# Mutations in a minibinder designed against endoribonuclease YbeY

The starting design was a 79-residue minibinder modelled against endoribonuclease YbeY from Sedimentisphaera.

Target sequence: MRNLTEFACERLELEDAFISIAVVGDEAVSEVHRLFMADDKTTDVISFDLTEPEGGEVNFEIIVNYQMAARTAEDMPHSAEDELMLYLLHGLLHNLGFDDTTEEAFHKMHKEEDDILEEFGVGRIFGERKFEPKG

Starting binder sequence: QAAAAAAAAGYGGSPHIRLEDFSDEEMEERIPDFIEIFETMDEEALEAMIRIFEKKNPEEVLEFLRERLREVREEAAAQ

The two are predicted to dock like this:
């Protein structure tokens, strides 16, 4: 079976990229938040762009929260693994300059995630979730 | 330093981080805090931290991370 990360890199034309994935839970996400963001929030994904300042090969670290994926999927028609795949793509797209801070950007980013997942054969996972401008 | 944290915080959004956004002085001042946090991390988180800090290469932090990962692996193998 084709690896989602490999498929996404080919689809997004990221040749010779180093993409590392860490699958962790709420506690580890909170710890990373304390290290780098001065808070202890639990989020779905944290992404790092480790590409050398001089340029060169893309190098990303993407940390995904399996506990949040499991909770979210409980109310969804897809699996926790499918939700986790969505988090991986979300982190990847953030490192590529996508954002979700405006309604337009939110819809564009999540459409791209679902388009990739559909092409990969998993289906559309984010679906009709709404932009929440005041969080 | 707070600006990077604020930009990363979001509703449904996820933070993304570039280590070059942190000054060398900020990182060095935080080393004792980093070490305290690393002591509670699991194997997967420690492996991620090693990959991240290899790019910044503060030798003191990397030495601690590698030793801590070895300890966590030994504890897991003993169970």
């Amino acid at each position: 079976m084709r690896n989602l990360t490999e498929f996404a890199c080919e689809r997004l034309e990221l040749e010779d990229a180093f993409i590392s994935i860490a699958v962790v839970g709420d506690e580890a996400v909170s710890e990373v938040h304390r290290l780098f963001m001065a808070d202890d929030k639990t989020t779905d994904v944290i992404s790092f762009d480790l590409t050398e300042p001089e340029g060169g090969e893309v190098n990303f670290e993407i940390i995904v929260n399996y506990q949040m994926a499991a909770r979210t999927a409980e109310d969804m028609p897809h699996s926790a693994e499918d939700e986790l795949m969505l988090y991986l793509l979300h982190g990847l797209l953030h490192n590529l300059g996508f954002d979700d801070t405006t309604e337009e950007a939110f819809h564009k980013m999540h459409k791209e995630e679902d388009d990739i997942l559909e092409e990969f054969g998993v289906g559309r996972i984010f679906g009709e979730r709404k932009f929440e401008p005041k969080g | 330093q707070a600006a990077a944290a604020a930009a990363a915080a979001g509703y449904g959004g996820s933070p993304h981080i570039r280590l070059e956004d942190f000054s060398d002085e900020e990182m060095e001042e935080r080393i004792p805090d980093f070490i305290e946090i690393f002591e509670t991390m699991d194997e997967e988180a420690l492996e991620a931290m090693i990959r991240i800090f290899e790019k910044k290469n503060p030798e003191e932090v990397l030495e601690f991370l590698r030793e801590r990962l070895r300890e966590v692996r030994e504890e897991a193998a003993a169970q």

The binder's second strand paired with a target strand, P15 and I17 forming backbone hydrogen bonds with target S47 and D49. Its second helix lay against target E31, R34 and L35, while its third covered target F48, L50 and E61. All structures were computed, and every outcome reflects a prediction about the interface rather than a measured affinity. Each variant was compared with the working design, the best up to that point.

## Y11A/R30W/I37W/K55R

Binder Y11 grazed target K134, R30 hydrogen-bonded to the backbone of target R34 and L35, I37 lay on that same helix, and K55 contacted target L50 and E52. Predicted binding was greatly reduced, and the binder could not be placed reliably. The tryptophans may have crowded the target helix, but no mutation was isolated.

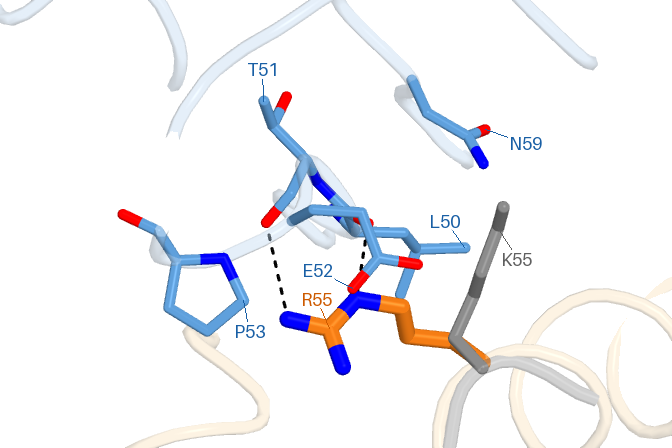
K55R is shown near target L50, E52 and N59, with the old side chain gray, the new one orange and target residues blue. In every panel, a dashed line is a polar contact in that particular model; only those that persist from model to model count as bonds in the text.

## S14T/L19I/F34R/E44M

Binder S14 hydrogen-bonded to target D44, L19 contacted target F36 and L50, F34 rested on target L35, and E44 skimmed target A22 to V24. The variant underperformed in silico. T14 bonded to target H90 instead of D44, and the new arginine sat near target R34, where repulsion between like charges may have contributed.

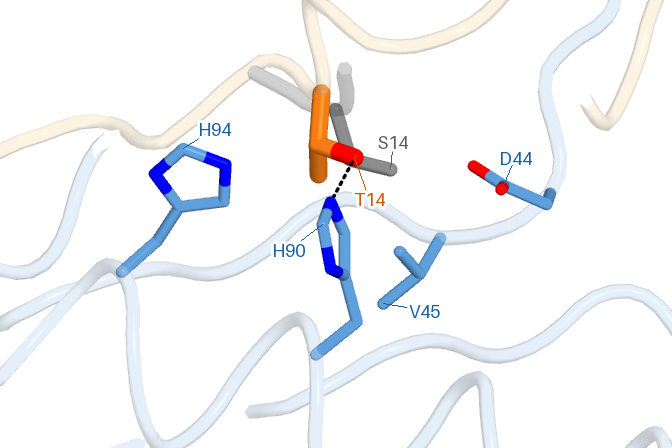
S14T is shown with target D44, V45, H90 and H94.

## A8T/Y11R/E20F/E44V

Binder A8 contacted target M37, while Y11, E20 and E44 only brushed the target. This variant outperformed the start in silico and became the working design. R11 reached target T101 and F131, F20 lay along target L50 to P53, and V44 met target A22 and V24, although T8 scarcely reached target M37. Binder L19 gained a backbone hydrogen bond with target D49. Replacing glutamates with nonpolar side chains plausibly buried more surface, but the credit belongs to the set.

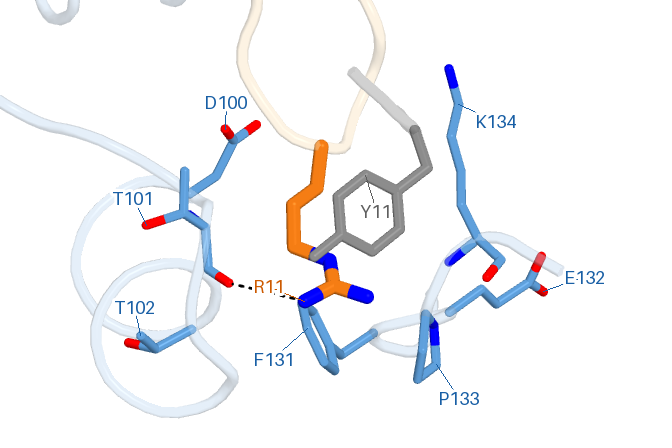
Y11R is shown with target D100, T101, F131 and P133.

## D21E

Binder D21, in a loop, had no stable target contact. Predicted binding was unchanged, and the mutation was not kept. E21 also stayed clear of the target, although binder R11 gained a backbone hydrogen bond to target D100.

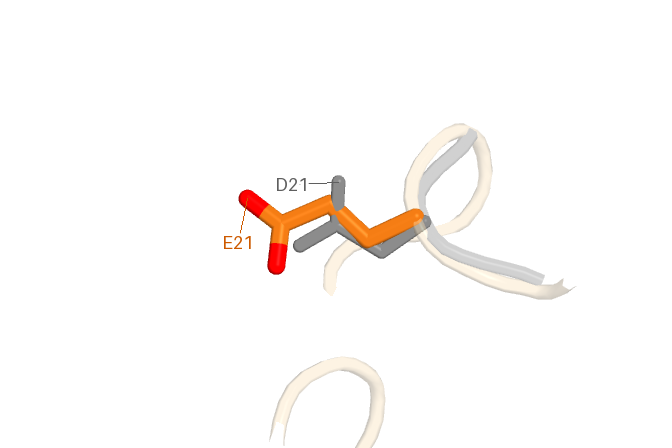
D21E is shown, with no target residue close enough to draw.

## A6R

Binder A6, in the first helix, lay off the interface. The variant performed comparably in silico and was set aside. The longer, charged side chain found no target partner either.

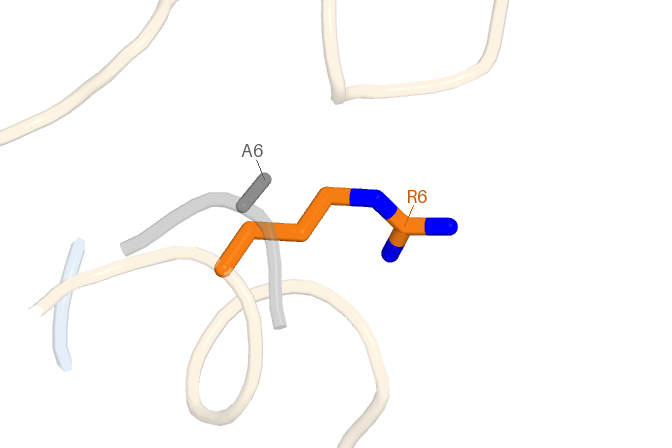
A6R is shown, with no target residue nearby.

## A6R/N57Q

Neither binder A6 nor the loop residue N57 engaged the target. Predicted binding was improved, and both mutations were carried forward. Neither new residue made a lasting contact, so the contacts do not explain the gain. Since A6R alone was neutral, N57Q probably mattered, by itself or together with R6.

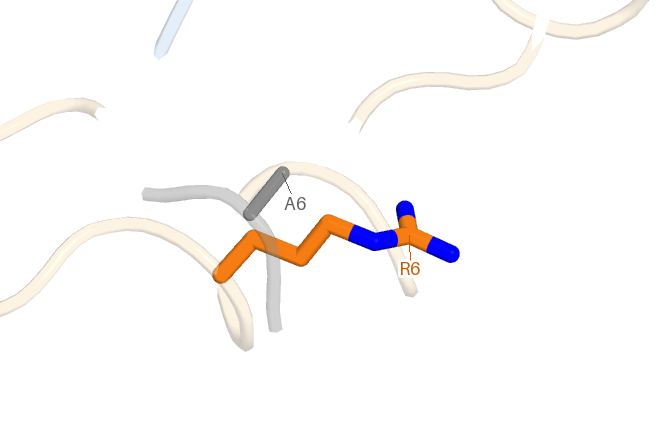
A6R is shown, with the target too distant to draw.

## H16E

Binder H16, on the pairing strand, lay against target H94 and hydrogen-bonded to target N95. The mutation reduced predicted binding. E16 only skimmed those residues, suggesting that a flexible carboxylate could not replace the ring's packing and hydrogen bond.

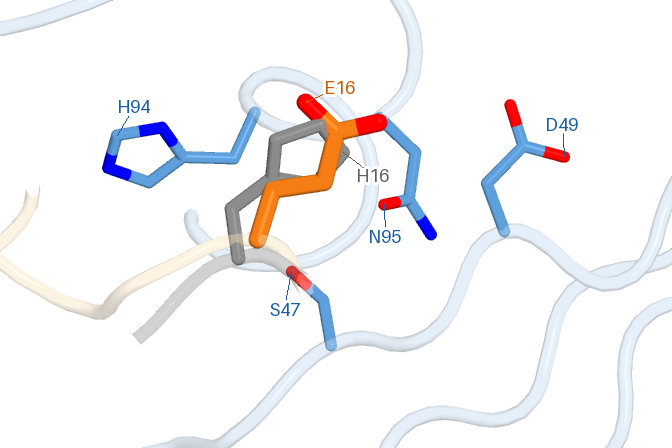
H16E is shown with target S47, D49, H94 and N95.

## D21E with A6R/N57Q in place

Binder D21 still lacked a target partner. The variant underperformed in silico, although the same mutation had earlier been neutral. E21 formed no stable contact, leaving the difference unexplained.

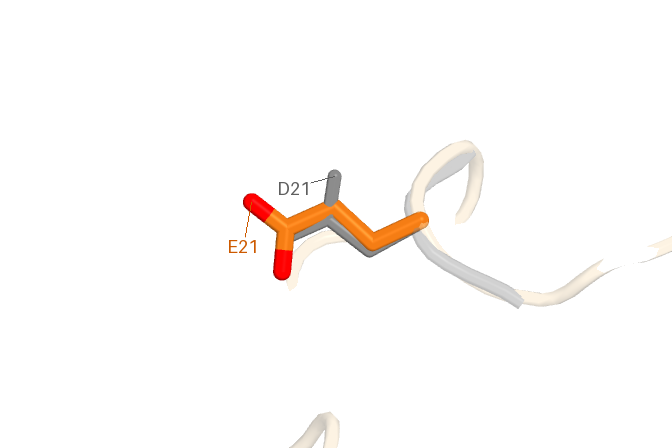
D21E is shown without any neighboring target residue.

## M27Y

Binder M27, in the second helix, made no persistent target contact. Predicted binding was sharply reduced. Y27 made none either, so the contacts offer no explanation; the rigid ring may have disturbed the binder's own packing.

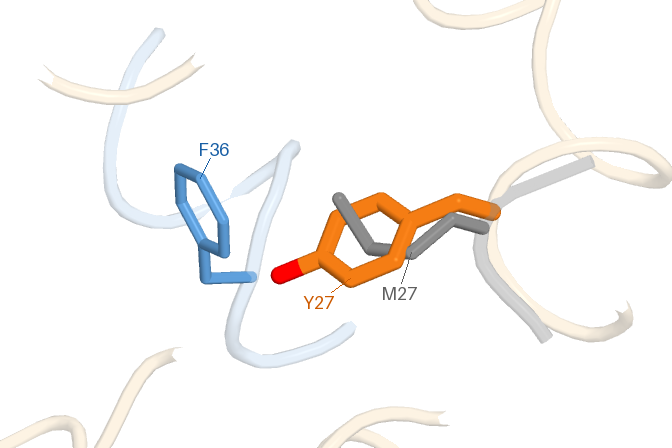
M27Y is shown with target F36.

## Q1N/L19P/F20M/F34V

Binder Q1 was off the interface, L19 paired with the backbone of target D49, F20 covered target L50 to P53, and F34 met target L35. The variant underperformed by a wide margin in silico. P19 lost the backbone bond, as expected for a residue without an amide hydrogen, and M20 left the target loop, while V34 still touched target L35. Losses at the end of the paired strand were the likeliest cause.

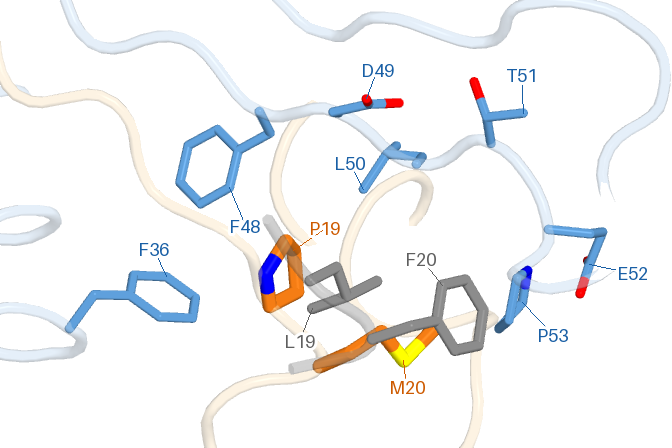
F20M and L19P are shown with target F36 and F48 to P53.

## G10N/R11N/H16Y/I17Y

Binder G10 and R11 lightly touched target D100 in this model, H16 engaged target H94 and N95, and I17 nestled among target F36, M37 and F48. Predicted binding was reduced. Neither asparagine held a contact, and Y16 lacked the bond to target N95. Y17 preserved its strand pairing, but binder G13 and P15 each lost a backbone hydrogen bond, perhaps because bulkier rings strained the strand.

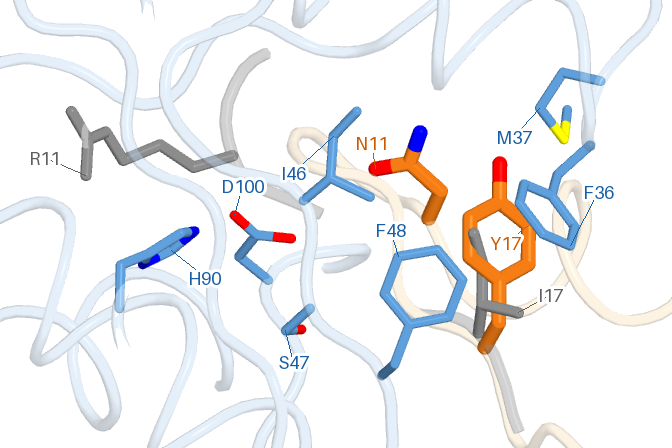
I17Y and R11N are shown with target F36, M37, F48 and D100.

## P58F

Binder P58 sat in a loop without steady contact with the target. The variant outperformed the working design in silico and replaced it. F58 also lay off the interface, so contacts cannot account for the result; an effect on the binder's own fold is possible.

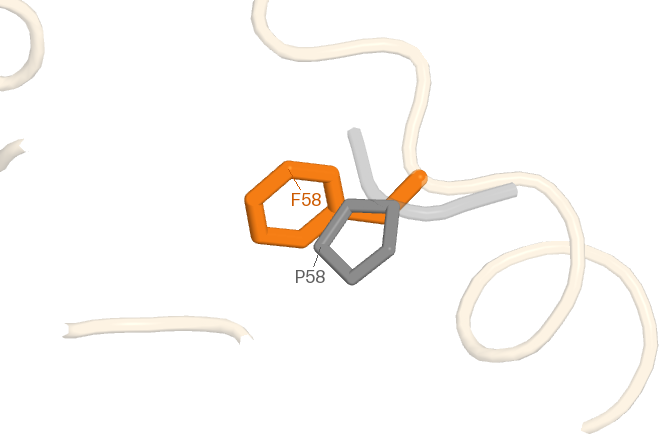
P58F is shown, with no target residue in range.

## F34Y

Binder F34 leaned on target L35. The mutation left predicted binding unchanged and was not retained. Y34 made the same contact, suggesting that the ring sufficed and the hydroxyl added little.

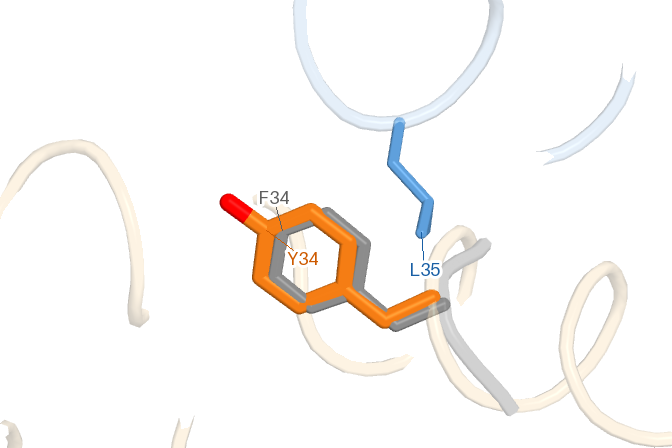
F34Y is shown with target L35.

## A7S/F34S/I37K/A48L

Binder A7 touched target M37, F34 and I37 shared target L35, and A48 faced target E61. Predicted binding was greatly reduced, and no reliable arrangement of the complex emerged. Polar replacements may have stripped the nonpolar cover from target L35, though crowding by binder L48 could also have contributed.

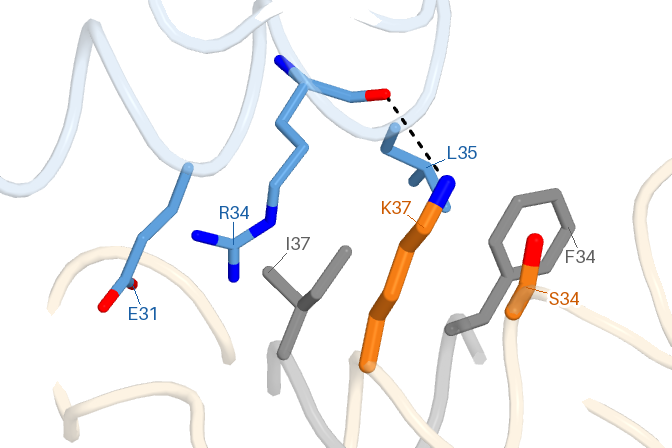
I37K and F34S are shown with target E31, R34 and L35.

## A4T/R11K/F38Y/K55R

Binder A4 had no stable contact, R11 spanned target D100, T101, F131 and P133, F38 met target L35, and K55 formed a salt bridge with target E52. In silico, the variant underperformed severely. K11 merely grazed target T101, whereas Y38 and R55 preserved the earlier contacts. Losing arginine's broad guanidinium group may have mattered, as may placing a hydroxyl near target L35.

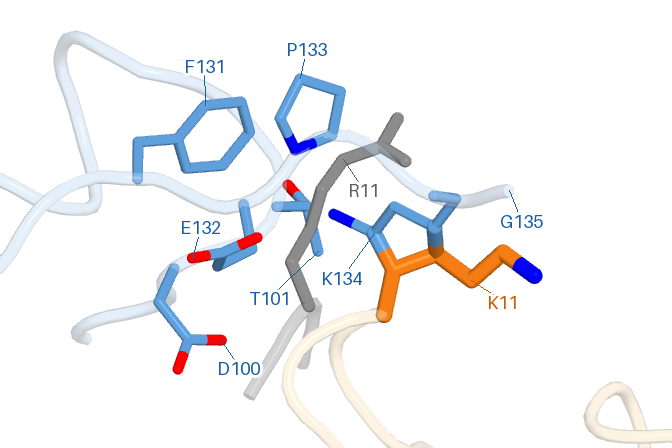
R11K is shown with target D100, T101, F131 and P133.

## S14N/R30Q

Binder S14 hydrogen-bonded to target D44, and R30 to the backbone of target L35. Together the mutations reduced predicted binding. N14 kept its bond, but Q30 lost contact, and binder R11 and P15 slipped from target T101 and T43, respectively. Glutamine may have been too short to reach the target helix, although neither mutation was tested alone.

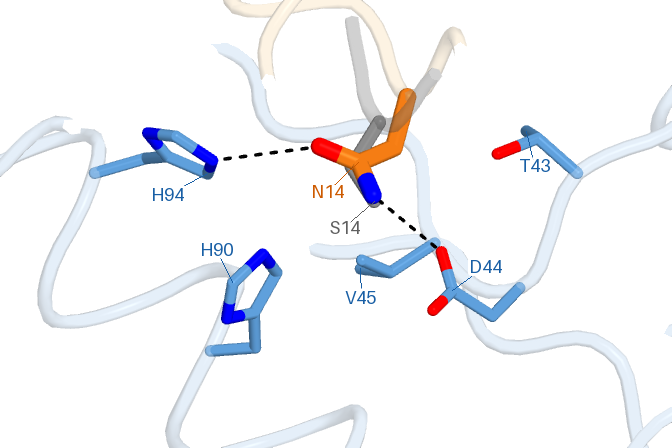
S14N is shown with target D44, V45 and H90.

## I17G

Binder I17 rested against target F36 and F48 while pairing with target S47 and D49. Predicted binding was drastically reduced. G17 held no stable contact, the binder shifted, and its G13 and S14 lost their hydrogen bonds. The branched, nonpolar side chain probably both anchored the strand and favored its extended shape.

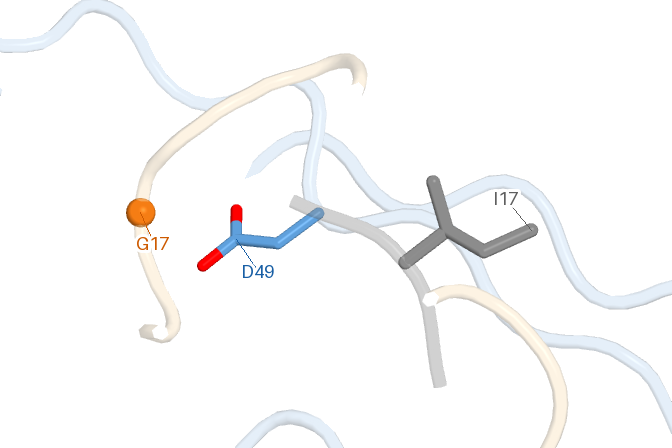
I17G is shown with target D49, the old binder laid onto the new pose.

## A3F

Binder A3, in the first helix, just reached target F36. Predicted binding was unchanged, and alanine was retained. F3 settled against target F36 while binder F53 lost that contact, suggesting an exchange with no net benefit.

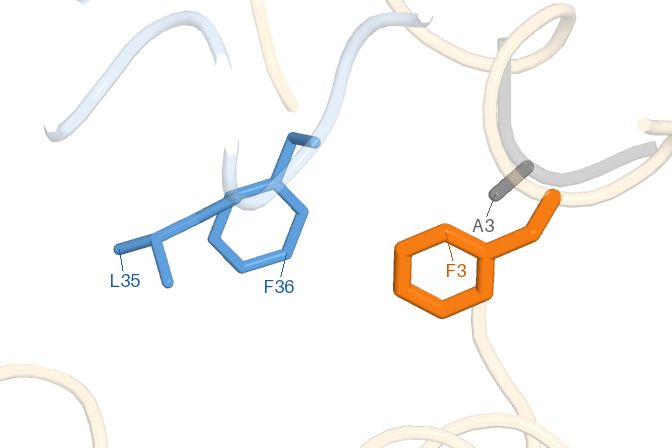
A3F is shown with target L35 and F36.

## S14H/H16Y

Binder S14 and H16 hydrogen-bonded to target D44 and N95, respectively. The variant roughly matched the working design in silico and was not adopted. H14 bonded to the backbone of target V45, and both new rings contacted target H94, perhaps offsetting the lost bonds.

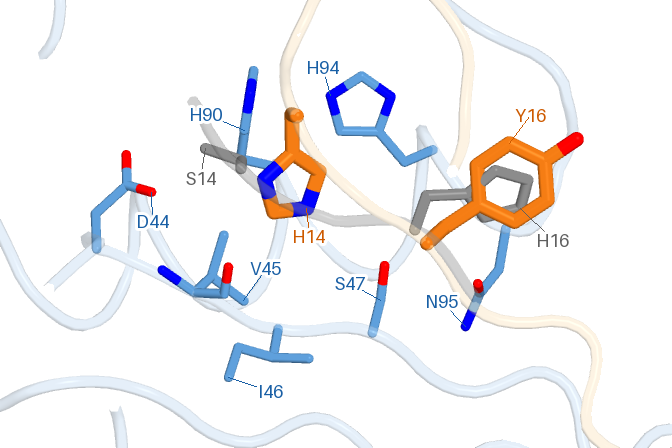
S14H and H16Y are shown with target D44, V45, H94 and N95.

## The final design: A6R/A8T/Y11R/E20F/E44V/N57Q/P58F

The best design overall far outperformed the start in silico, and its interface was predicted with confidence.

Final binder sequence: QAAAARATAGRGGSPHIRLFDFSDEEMEERIPDFIEIFETMDEVALEAMIRIFEKKQFEEVLEFLRERLREVREEAAAQ

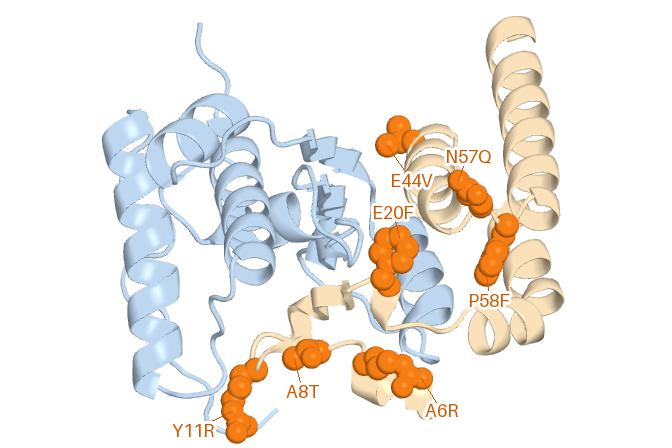
The final complex is shown with the target pale blue, the binder pale orange and side chains that differ from the start as orange spheres.

The predictions favored a binder strand paired with target S47 and D49, carrying P15, a nonpolar anchor such as I17 against target F36 and F48, and a backbone NH at position 19. A ring at binder position 16 suited target H94, and serine at 14 supplied a hydrogen bond to target D44. Binder R11 near target D100 and F131, aromatic F20 along target L50 to P53, and nonpolar V44 on target A22 and V24 were favored as a group.

Around target L35, the models favored binder F34 (or tyrosine), I37 and F38, with R30 reaching the target backbone. Binder R51 and K55 supplied salt bridges to target E61 and E52.

The predictions disfavored glycine at binder position 17, glutamate at 16 and tyrosine at 27. Combined mutations also argued, less directly, against proline at 19, shorter residues at 11 or 30, and charged or small polar residues facing target L35. Changes at binder positions 57 and 58 accompanied predicted gains without touching the target, so positions outside the interface also merit testing.